User: The target is the chemotaxis protein CheW from an unclassified Catenovulum.

Target sequence: MTNKWVSFFIANEKFCANISDIKEVLPYQQANPFPGSDENTEGILSIRGEVITVLDGNKIFSCENIYAKNNIIVIEDQSNTLIGISINGIDEIIEFETVDIEKTSEQQNSLVLGTIHSNGQLYVVADLASLLAEQQGTSEDEQQVVVSNGQKGL

Starting minibinder sequence: QIYTFKLEEFLESLSDEPKKLYGEYAKKFPSVDPEEIEVEYDSEEPDYVDFIVDGKTFRFPNPSGVLQ

The predicted pose of the binder on its target:
Amino acid sequence: MTNKWVSFFIANEKFCANISDIKEVLPYQQANPFPGSDENTEGILSIRGEVITVLDGNKIFSCENIYAKNNIIVIEDQSNTLIGISINGIDEIIEFETVDIEKTSEQQNSLVLGTIHSNGQLYVVADLASLLAEQQGTSEDEQQVVVSNGQKGL
Amino acid sequence: QIYTFKLEEFLESLSDEPKKLYGEYAKKFPSVDPEEIEVEYDSEEPDYVDFIVDGKTFRFPNPSGVLQ
Repeated sequence: MTNKWVSFFIANEKFCANISDIKEVLPYQQANPFPGSDENTEGILSIRGEVITVLDGNKIFSCENIYAKNNIIVIEDQSNTLIGISINGIDEIIEFETVDIEKTSEQQNSLVLGTIHSNGQLYVVADLASLLAEQQGTSEDEQQVVVSNGQKGL
Repeated sequence: QIYTFKLEEFLESLSDEPKKLYGEYAKKFPSVDPEEIEVEYDSEEPDYVDFIVDGKTFRFPNPSGVLQ
């Protein structure tokens, strides 16, 4: 994780994500819906022969969509599958250290690391890598308690 | 065909109007060393220009008549 963060808008709120979690940022284009997708999925795109599943960033972050979508943030999962997140727009690159993030235990969304104040602005700090984990296996990915009795007696 | 430039080289090659537009795009990277920013143009996708920062692609519009 670097000290560079990409700032973006979801509705009226400024968010940011670490640049190391992002593959690319594209101008928005409407994805093709497909049957059986969940409510957070806009559809799929084919870009340079690669298939990108596009998620609705407003729905993912529980923000009402009252503005046009201007960009898609593309991230890559652990299987090298591309996932897009539609957002209302990108802002700028800002710099801060992870230690400067103000964490709260009252976050409803595990995708949020906390908040940061910079230049008189409040940013919600997003963990886009955790979004990949939640989208890939959140419904079935229960932590199993593994009880190990493998011990060596003296 | 894909053309690659350093940011300063790219901006200096432009007339005043396109230089203003791409200068505004460059302002989105105020903390980034300009020598670390590359600009990429694909003649097969002429409606876009790409800024490469830390190996990440930031794709911006290239309005008609801005890039020659």

Structures and binding effects here are all computed from models, and no experiment has tested them.

Step 1 is R to W at position 59, in the binder's strand 4. The baseline R59 lies against the target's L26 and P27, its backbone hydrogen-bonds with the backbone of V25, and its positive charge sits close to the target's R48. Is the W variant worth pursuing for binding?

Expert: No, it is predicted to bind worse, so R59 stays in the baseline. W59 keeps the backbone hydrogen bond and the contacts with L26 and P27, and it adds I47 and R48. It even removes a like-charge neighbor of R48. The contacts therefore don't explain the loss; a longer list of neighbors is not always a better interface.

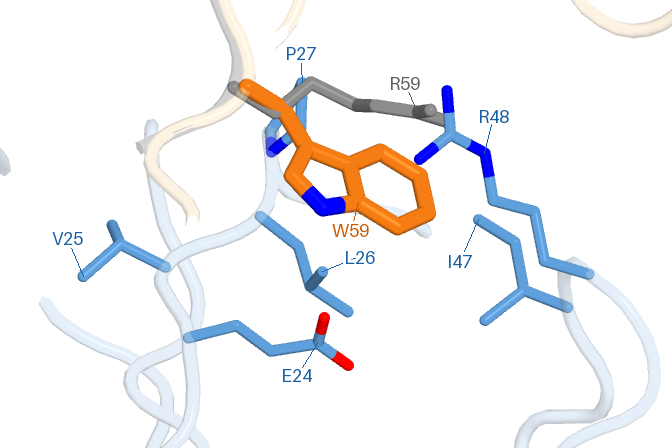
R to W at position 59, with the old side chain in gray, the new one in orange and the target's E24, V25, L26, P27, I47 and R48 in blue. Each close-up shows one of several predicted models, with close polar atoms joined by dashes; the discussion ignores those that don't recur across predictions.

User: Step 2 moves to helix 2: F to L at position 29. In the baseline, F29 rests against the target's I93. I'm curious whether L leaves the target bound more firmly than the baseline does.

Expert: Less firmly, according to the prediction, and F29 is kept. L29 still touches I93, and elsewhere the binder's E36 gains a salt bridge with the target's K4, which doesn't rescue the design. Both side chains are nonpolar, so the likely difference is the aromatic ring, which offers I93 a broader surface than leucine does.

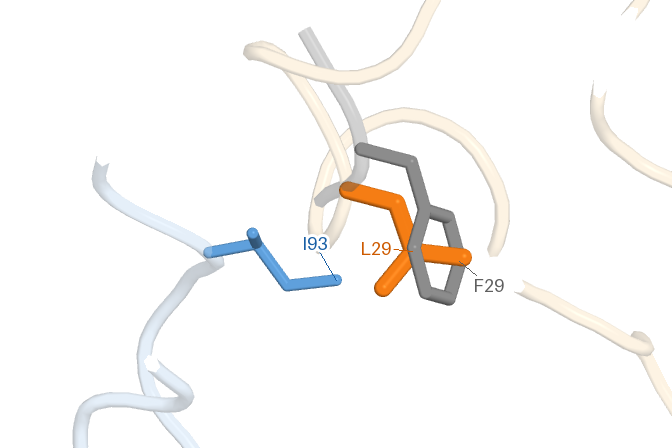
F to L at position 29, shown beside the target's I93.

User: Step 3 is K to Y at position 56, in strand 4. K56 lies along the target's I19, I22 and K23, and its side chain hydrogen-bonds to the backbone of I22. Is Y tolerated without loss of affinity?

Expert: No, a large loss of affinity is predicted, and the baseline keeps K56. With Y56 the model can't settle on a reliable placement, so there are no new contacts to interpret. A plausible reason is that lysine pairs a long, flexible, largely nonpolar chain with a polar tip, a combination that tyrosine's rigid ring doesn't reproduce.

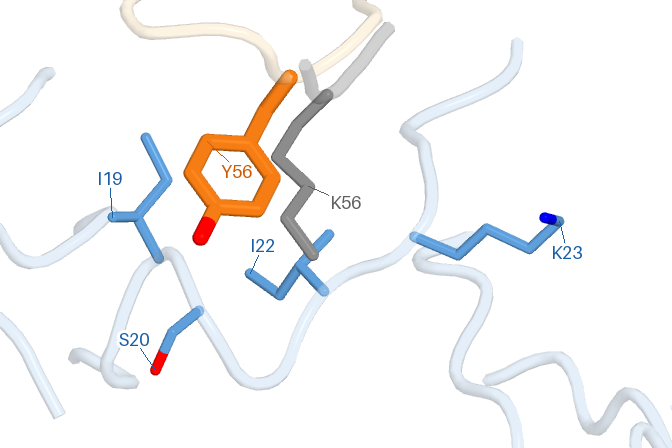
K to Y at position 56, shown with the target's I19, S20, I22 and K23.

User: Step 4 is F to L at position 58, also in strand 4. F58 sits among three nonpolar target residues: V6, I19 and V25. Does L58 look worth pursuing for binding?

Expert: No, it is predicted to bind far worse, and F58 remains. The modeled position of the mutant complex is too uncertain for its contacts to be read. Leucine is nonpolar too, so greasiness alone seems not to be enough here; the loss of the aromatic ring is the likely problem.

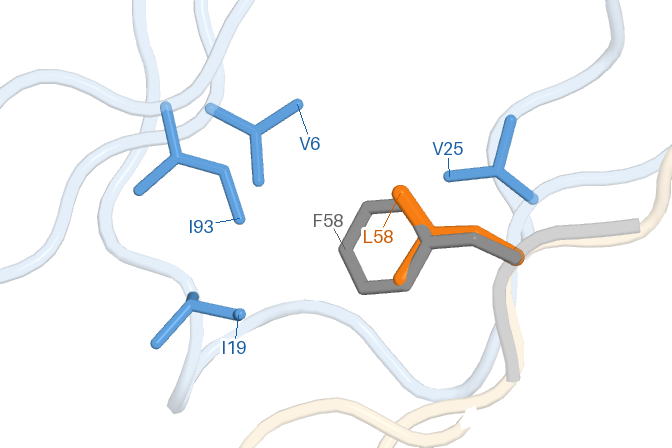
F to L at position 58, shown with the target's V6, I19, V25 and I93.

User: Step 5 is E to L at position 45, in a loop. E45 forms a salt bridge with the target's R48. Would you expect L45 to hold the target more firmly than the baseline?

Expert: No, just as firmly: the prediction shows about the same binding, and the baseline keeps E45. L45 has no lasting contact with the target, so the salt bridge disappears without a visible penalty. One inference is that this charge pair contributes little, perhaps because water competes well for charged groups at a protein surface.

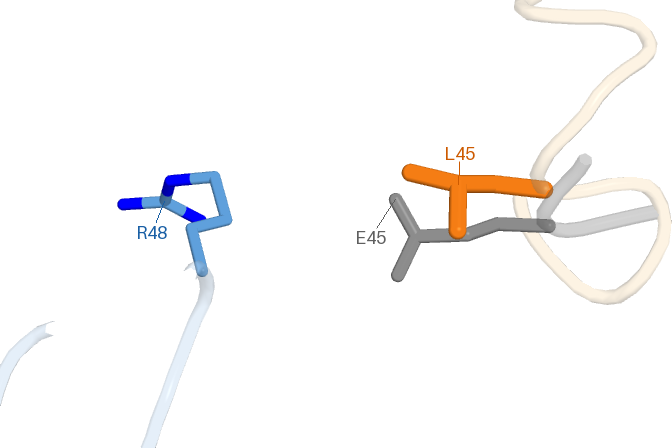
E to L at position 45, shown with the target's R48.

User: Step 6 returns to position 58, this time F to M. The baseline F58 still sits against the target's V6, I19 and V25. Is methionine tolerated there without loss of affinity?

Expert: No, affinity is predicted to drop, though not as severely as with leucine. F58 stays. Again the complex isn't modeled confidently enough to list contacts for M58. Methionine is flexible and nonpolar but has no ring, which fits the idea that this spot favors an aromatic side chain.

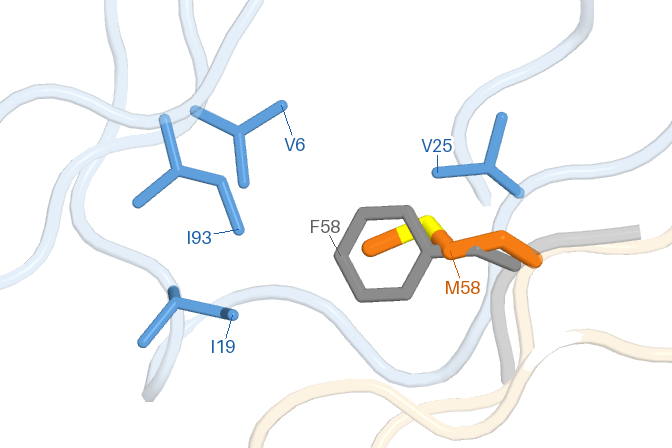
F to M at position 58, shown with the target's V6, I19, V25 and I93.

User: Step 7 is E to D at position 44, in the loop next to E45. E44 has no stable contact with the target. Is this variant worth pursuing for binding?

Expert: Not for binding; the predicted strength is essentially unchanged, and E44 is retained. D44 makes no stable contact either. The substitution keeps the negative charge and only shortens the side chain, at a place that doesn't meet the target, so a neutral result is unsurprising.

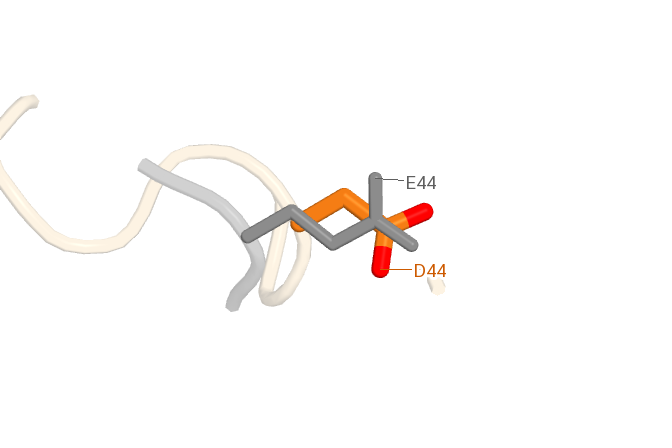
E to D at position 44, where no target residue lies close enough to be drawn.

User: Step 8 is F to Y at position 58. This keeps an aromatic ring against V6, I19 and V25 but adds a hydroxyl group. I'd like to know whether Y58 grips the target more firmly than the baseline.

Expert: Less firmly, by a large predicted margin, so F58 is kept. The model once more gives no dependable placement, and new contacts can't be described. The likely trouble is the polar hydroxyl in nonpolar surroundings. With the L and M results, this suggests that position 58 wants a ring, and one without a polar group.

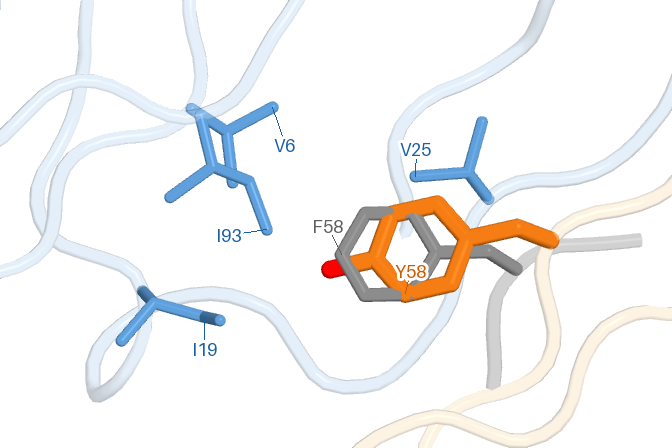
F to Y at position 58, shown with the target's V6, I19, V25 and I93.

User: Step 9 is F to W at position 29, where F29 touches the target's I93 and leucine has already been tried. Can tryptophan go in without loss of affinity?

Expert: Yes, it is tolerated, with predicted affinity about unchanged, and the baseline keeps F29. W29 touches I93 and also E92. Elsewhere, E36 and D54 each form a salt bridge with the target's K4, and V53 reaches I19, yet these extras bring no predicted gain. Tryptophan holding level where leucine falls short fits a preference for an aromatic ring.

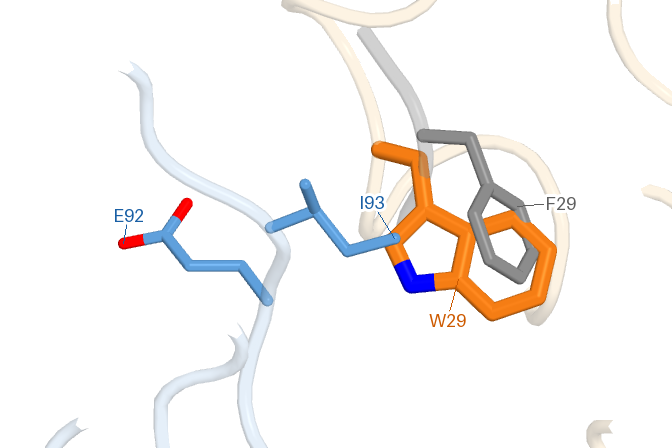
F to W at position 29, shown with the target's E92 and I93.

User: Step 10 is K to F at position 28, in helix 2. In the baseline, K28 interacts through its backbone, which hydrogen-bonds with the backbone of the target's I93; no side-chain contact is listed. Is the F variant worth pursuing for binding?

Expert: Yes, it is predicted to bind far better, and F28 enters the baseline. The backbone hydrogen bond stays, while the new ring lies against the target's I90 and D91. Elsewhere, E36 and D54 form salt bridges with K4, and the backbone of T57 gains a hydrogen bond with K23. A likely contributor is the nonpolar surface that phenylalanine offers I90.

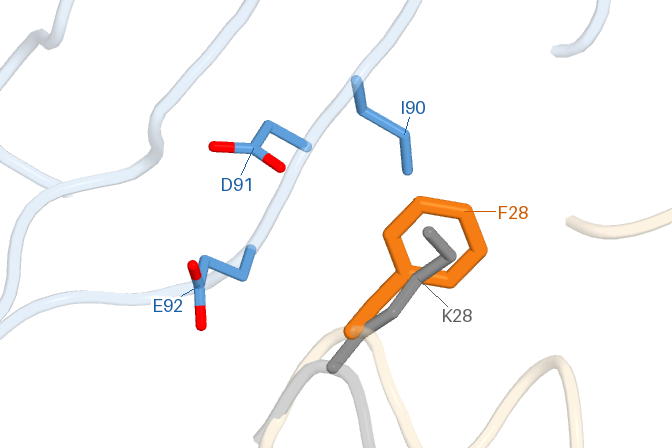
K to F at position 28, shown with the target's I90, D91 and E92.

User: Step 11 is A to Y at position 26, earlier in helix 2, on the baseline that now carries F28. A26 has no stable contact with the target. Does Y26 make the complex hold more firmly?

Expert: No, less firmly, by prediction, and A26 stays. Y26 doesn't establish a stable contact of its own; the one listed gain is V53 touching the target's K4. The contacts don't account for the decline. Tyrosine is much bulkier than alanine, but whether its size is the cause can't be told from them.

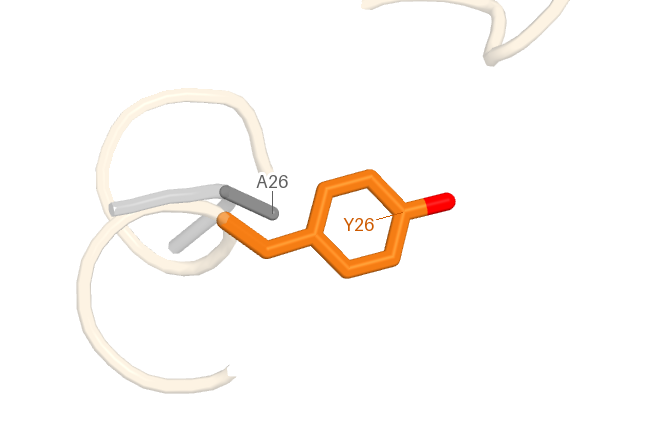
A to Y at position 26, where no target residue lies close enough to be drawn.

User: Step 12 repeats E to D at position 44, now with F28 in the baseline. E44 still doesn't touch the target. Is the substitution tolerated without loss of affinity in this setting?

Expert: Yes, tolerated, with predicted affinity about the same, and the baseline again keeps E44. D44 has no stable target contact, just as before. The like-for-like charge and the distance from the interface remain the simplest explanation, and the new F28 doesn't alter that.

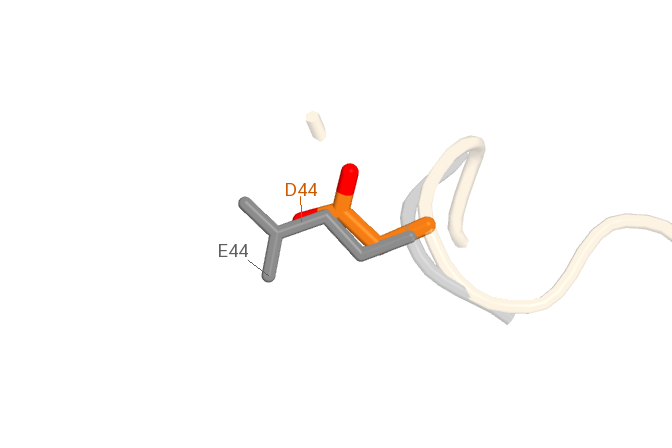
E to D at position 44 in the F28 background, again with no target residue close enough to be drawn.

User: Step 13 is P to A at position 30, in the loop just after helix 2. P30 lies against the target's E92. Is A30 worth pursuing for binding?

Expert: Yes, it is predicted to bind better, and A30 joins F28 in the baseline. A30 itself makes no stable contact, but F28 now also reaches V6, E92 and I93. There are losses too: S31 leaves E95, E45 leaves R48 and T57 leaves E24. The fuller contact around F28 may outweigh them, perhaps because alanine restricts the backbone less than proline does.

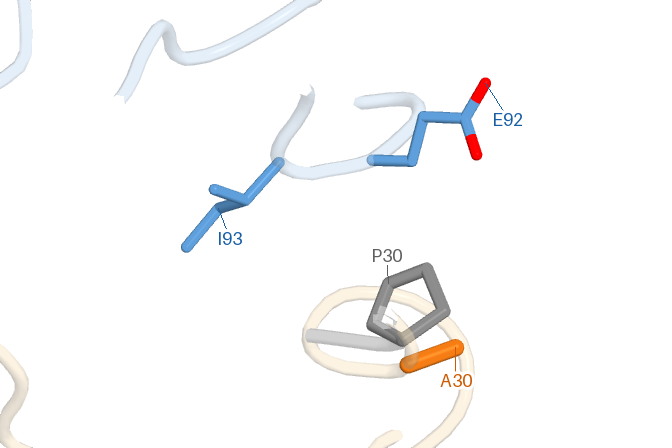
P to A at position 30, shown with the target's E92 and I93.

User: Step 14 is F to K at position 28, which restores the starting residue but keeps A30. F28 now touches V6, I90, D91, E92 and I93, and its backbone hydrogen-bonds with that of I93. I'm curious whether K28 holds the target more firmly than this baseline.

Expert: Just as firmly, as far as the prediction can tell, so F28 stays. K28 keeps the backbone bond, lies against D91 and uses its side chain to hydrogen-bond to the backbone of I90. The backbone bond between T57 and K23 disappears, as does F60's contact with I90. Lysine's positive charge near acidic D91 may offset the lost nonpolar contact. The advantage of F over K, large when P30 was present, isn't seen with A30.

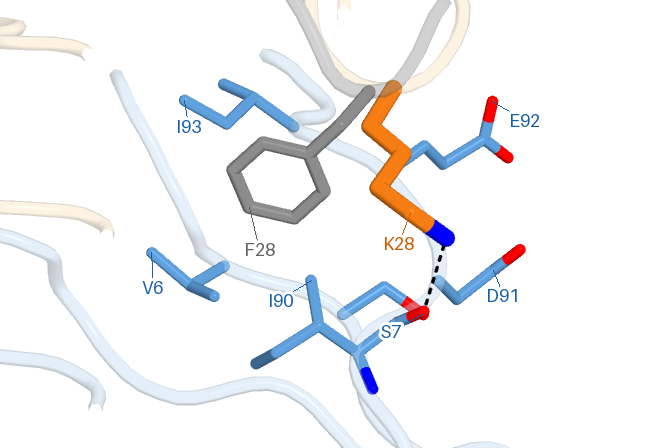
F to K at position 28, shown with the target's V6, S7, I90, D91, E92 and I93.

User: Step 15 is F to M at the same position. The baseline F28 has the same broad set of contacts, from V6 to I93. Can methionine replace it without loss of affinity?

Expert: Yes, with predicted affinity about unchanged, and the baseline keeps F28. M28 touches I90 and E92 and retains the backbone hydrogen bond with I93, while F60 loses I90. Methionine is also nonpolar, which may be why it can stand in. With A30 present, then, this position appears permissive: F, K and M come out level.

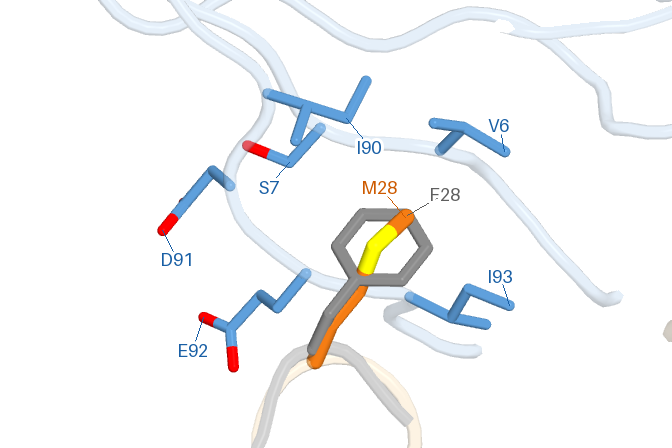
F to M at position 28, shown with the target's V6, S7, I90, D91, E92 and I93.

User: Step 16 is D to V at position 54, in a loop. D54 forms a salt bridge with the target's K4. Is the V variant worth pursuing for binding?

Expert: No, it is predicted to bind worse, and D54 remains. V54 still touches K4 but can't pair with its charge. The changes spread: F28 loses V6, D91 and its backbone bond with I93, while the binder's K27 pairs with D91, touches E92 and comes near the like-charged K14. Losing the negative charge opposite K4 is a likely part of the cause, though the shift around F28 may matter as well.

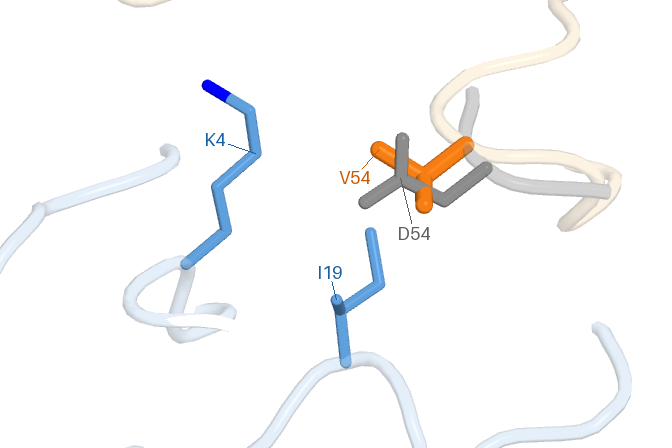
D to V at position 54, shown with the target's K4 and I19.

User: Step 17 is F to W at position 60, in strand 4. F60 rests against the target's I90. Would W60 leave the target bound more firmly than the baseline does?

Expert: No, less firmly, the prediction says, so F60 is retained. W60 touches I90 just as F60 does, so the contacts don't explain the drop. Tryptophan is larger, and it may fit less comfortably here, but that is only a guess.

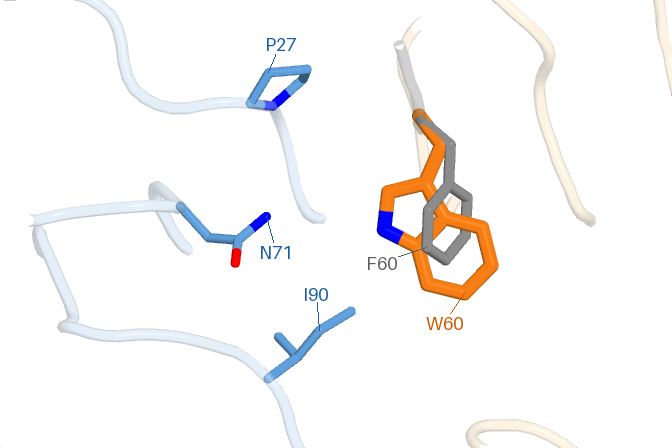
F to W at position 60, shown with the target's P27, N71 and I90.

User: Step 18 is S to G at position 31, in the loop after helix 2. The side chain of S31 hydrogen-bonds to the backbone of the target's I93. Is glycine tolerated without loss of affinity?

Expert: Yes, tolerated, with about the same predicted affinity, and the baseline keeps S31. Glycine has no side chain to make that hydrogen bond, and G31 only grazes I93 and E95. V32 also loses its contact with K4. The serine bond therefore seems to add little on balance, perhaps because serine can hydrogen-bond with water instead.

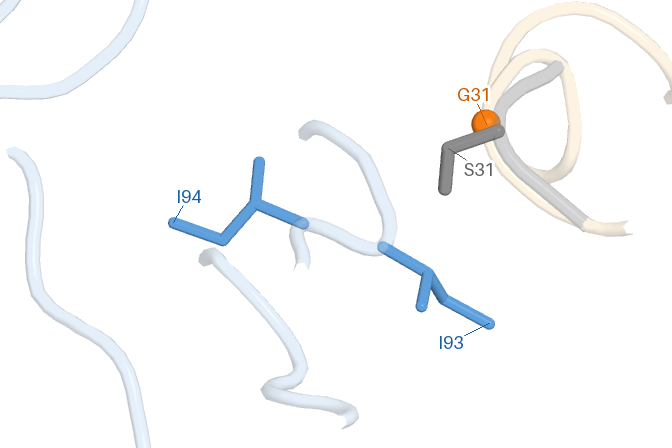
S to G at position 31, shown with the target's I93 and I94.

User: Step 19 is R to W at position 59 again, now with F28 and A30 in the baseline. R59 has the same contacts as at the start: L26, P27, the backbone of V25, and R48 close by. Is W59 worth pursuing for binding in this background?

Expert: No, it is predicted to bind far worse, and R59 stays. As before, W59 keeps the old contacts and adds I47 and R48. This time F28 loses V6, D91 and its backbone bond with I93, while K27 moves in to pair with D91 and comes near K14. That disturbance may deepen the loss, but it can't be the whole story, since W59 also does worse without F28.

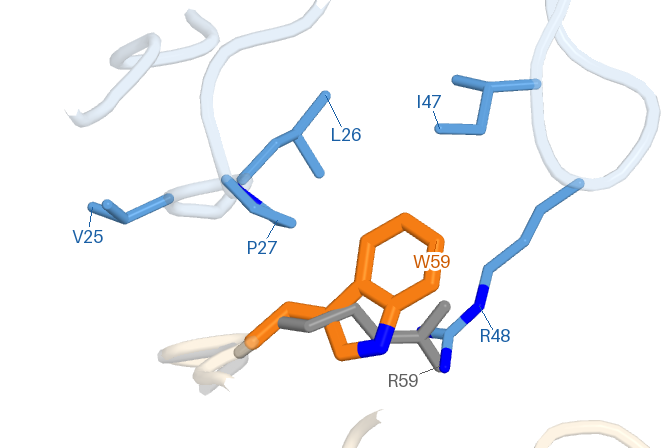
R to W at position 59 in the F28 and A30 background, shown with the target's V25, L26, P27, I47 and R48.

User: Which design stands as the overall best, and what does this target want from a binder?

Expert: The best is the baseline carrying K to F at position 28 and P to A at position 30. It is predicted to bind far better than the starting design, with a confidently modeled interface.

Final minibinder sequence: QIYTFKLEEFLESLSDEPKKLYGEYAKFFASVDPEEIEVEYDSEEPDYVDFIVDGKTFRFPNPSGVLQ

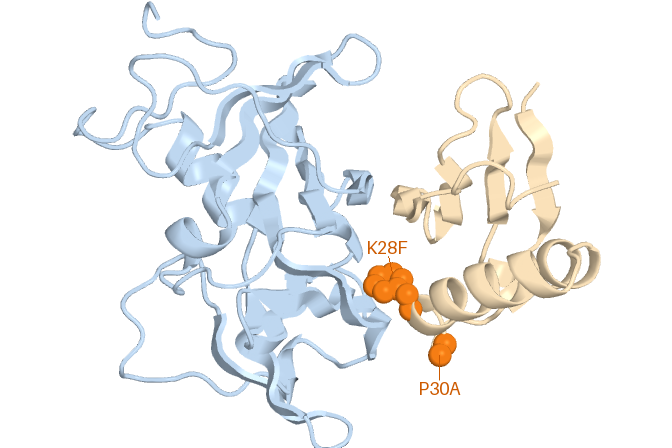
The whole final complex, with the target in pale blue, the binder in pale orange and the side chains that differ from the start, F28 and A30, as orange spheres.

The predictions favor a binder whose strand 4 lies along the target's K23 to P27 stretch, with the backbones of T57 and R59 hydrogen-bonding there. Its anchor is position 58, which needs phenylalanine against V6, I19 and V25: leucine and methionine lack the ring, tyrosine adds a polar group, and all three do worse. Position 56 favors lysine, whose long chain lies along I19 and I22 while its tip bonds to the backbone of I22; tyrosine is a poor replacement.

Around I90 to I93, position 29 favors an aromatic side chain, F or W, over leucine. At position 60, F is favored over W. Position 28 needs more caution: F brings a large predicted gain beside P30, but once A30 is present, K and M match it. Alanine at position 30 is favored with F28 in place; it hasn't been tried without it.

Near K4, an acidic residue at position 54 is favored over valine. E36 also pairs with K4, though no substitution tests it. Not every polar contact matters equally: losing the E45 salt bridge or the S31 hydrogen bond costs nothing noticeable, and E44 can become D freely.

What the predictions advise against is tryptophan at position 59, tyrosine at position 26, and judging a substitution by its number of contacts alone. W59 gains neighbors and still does worse, both times.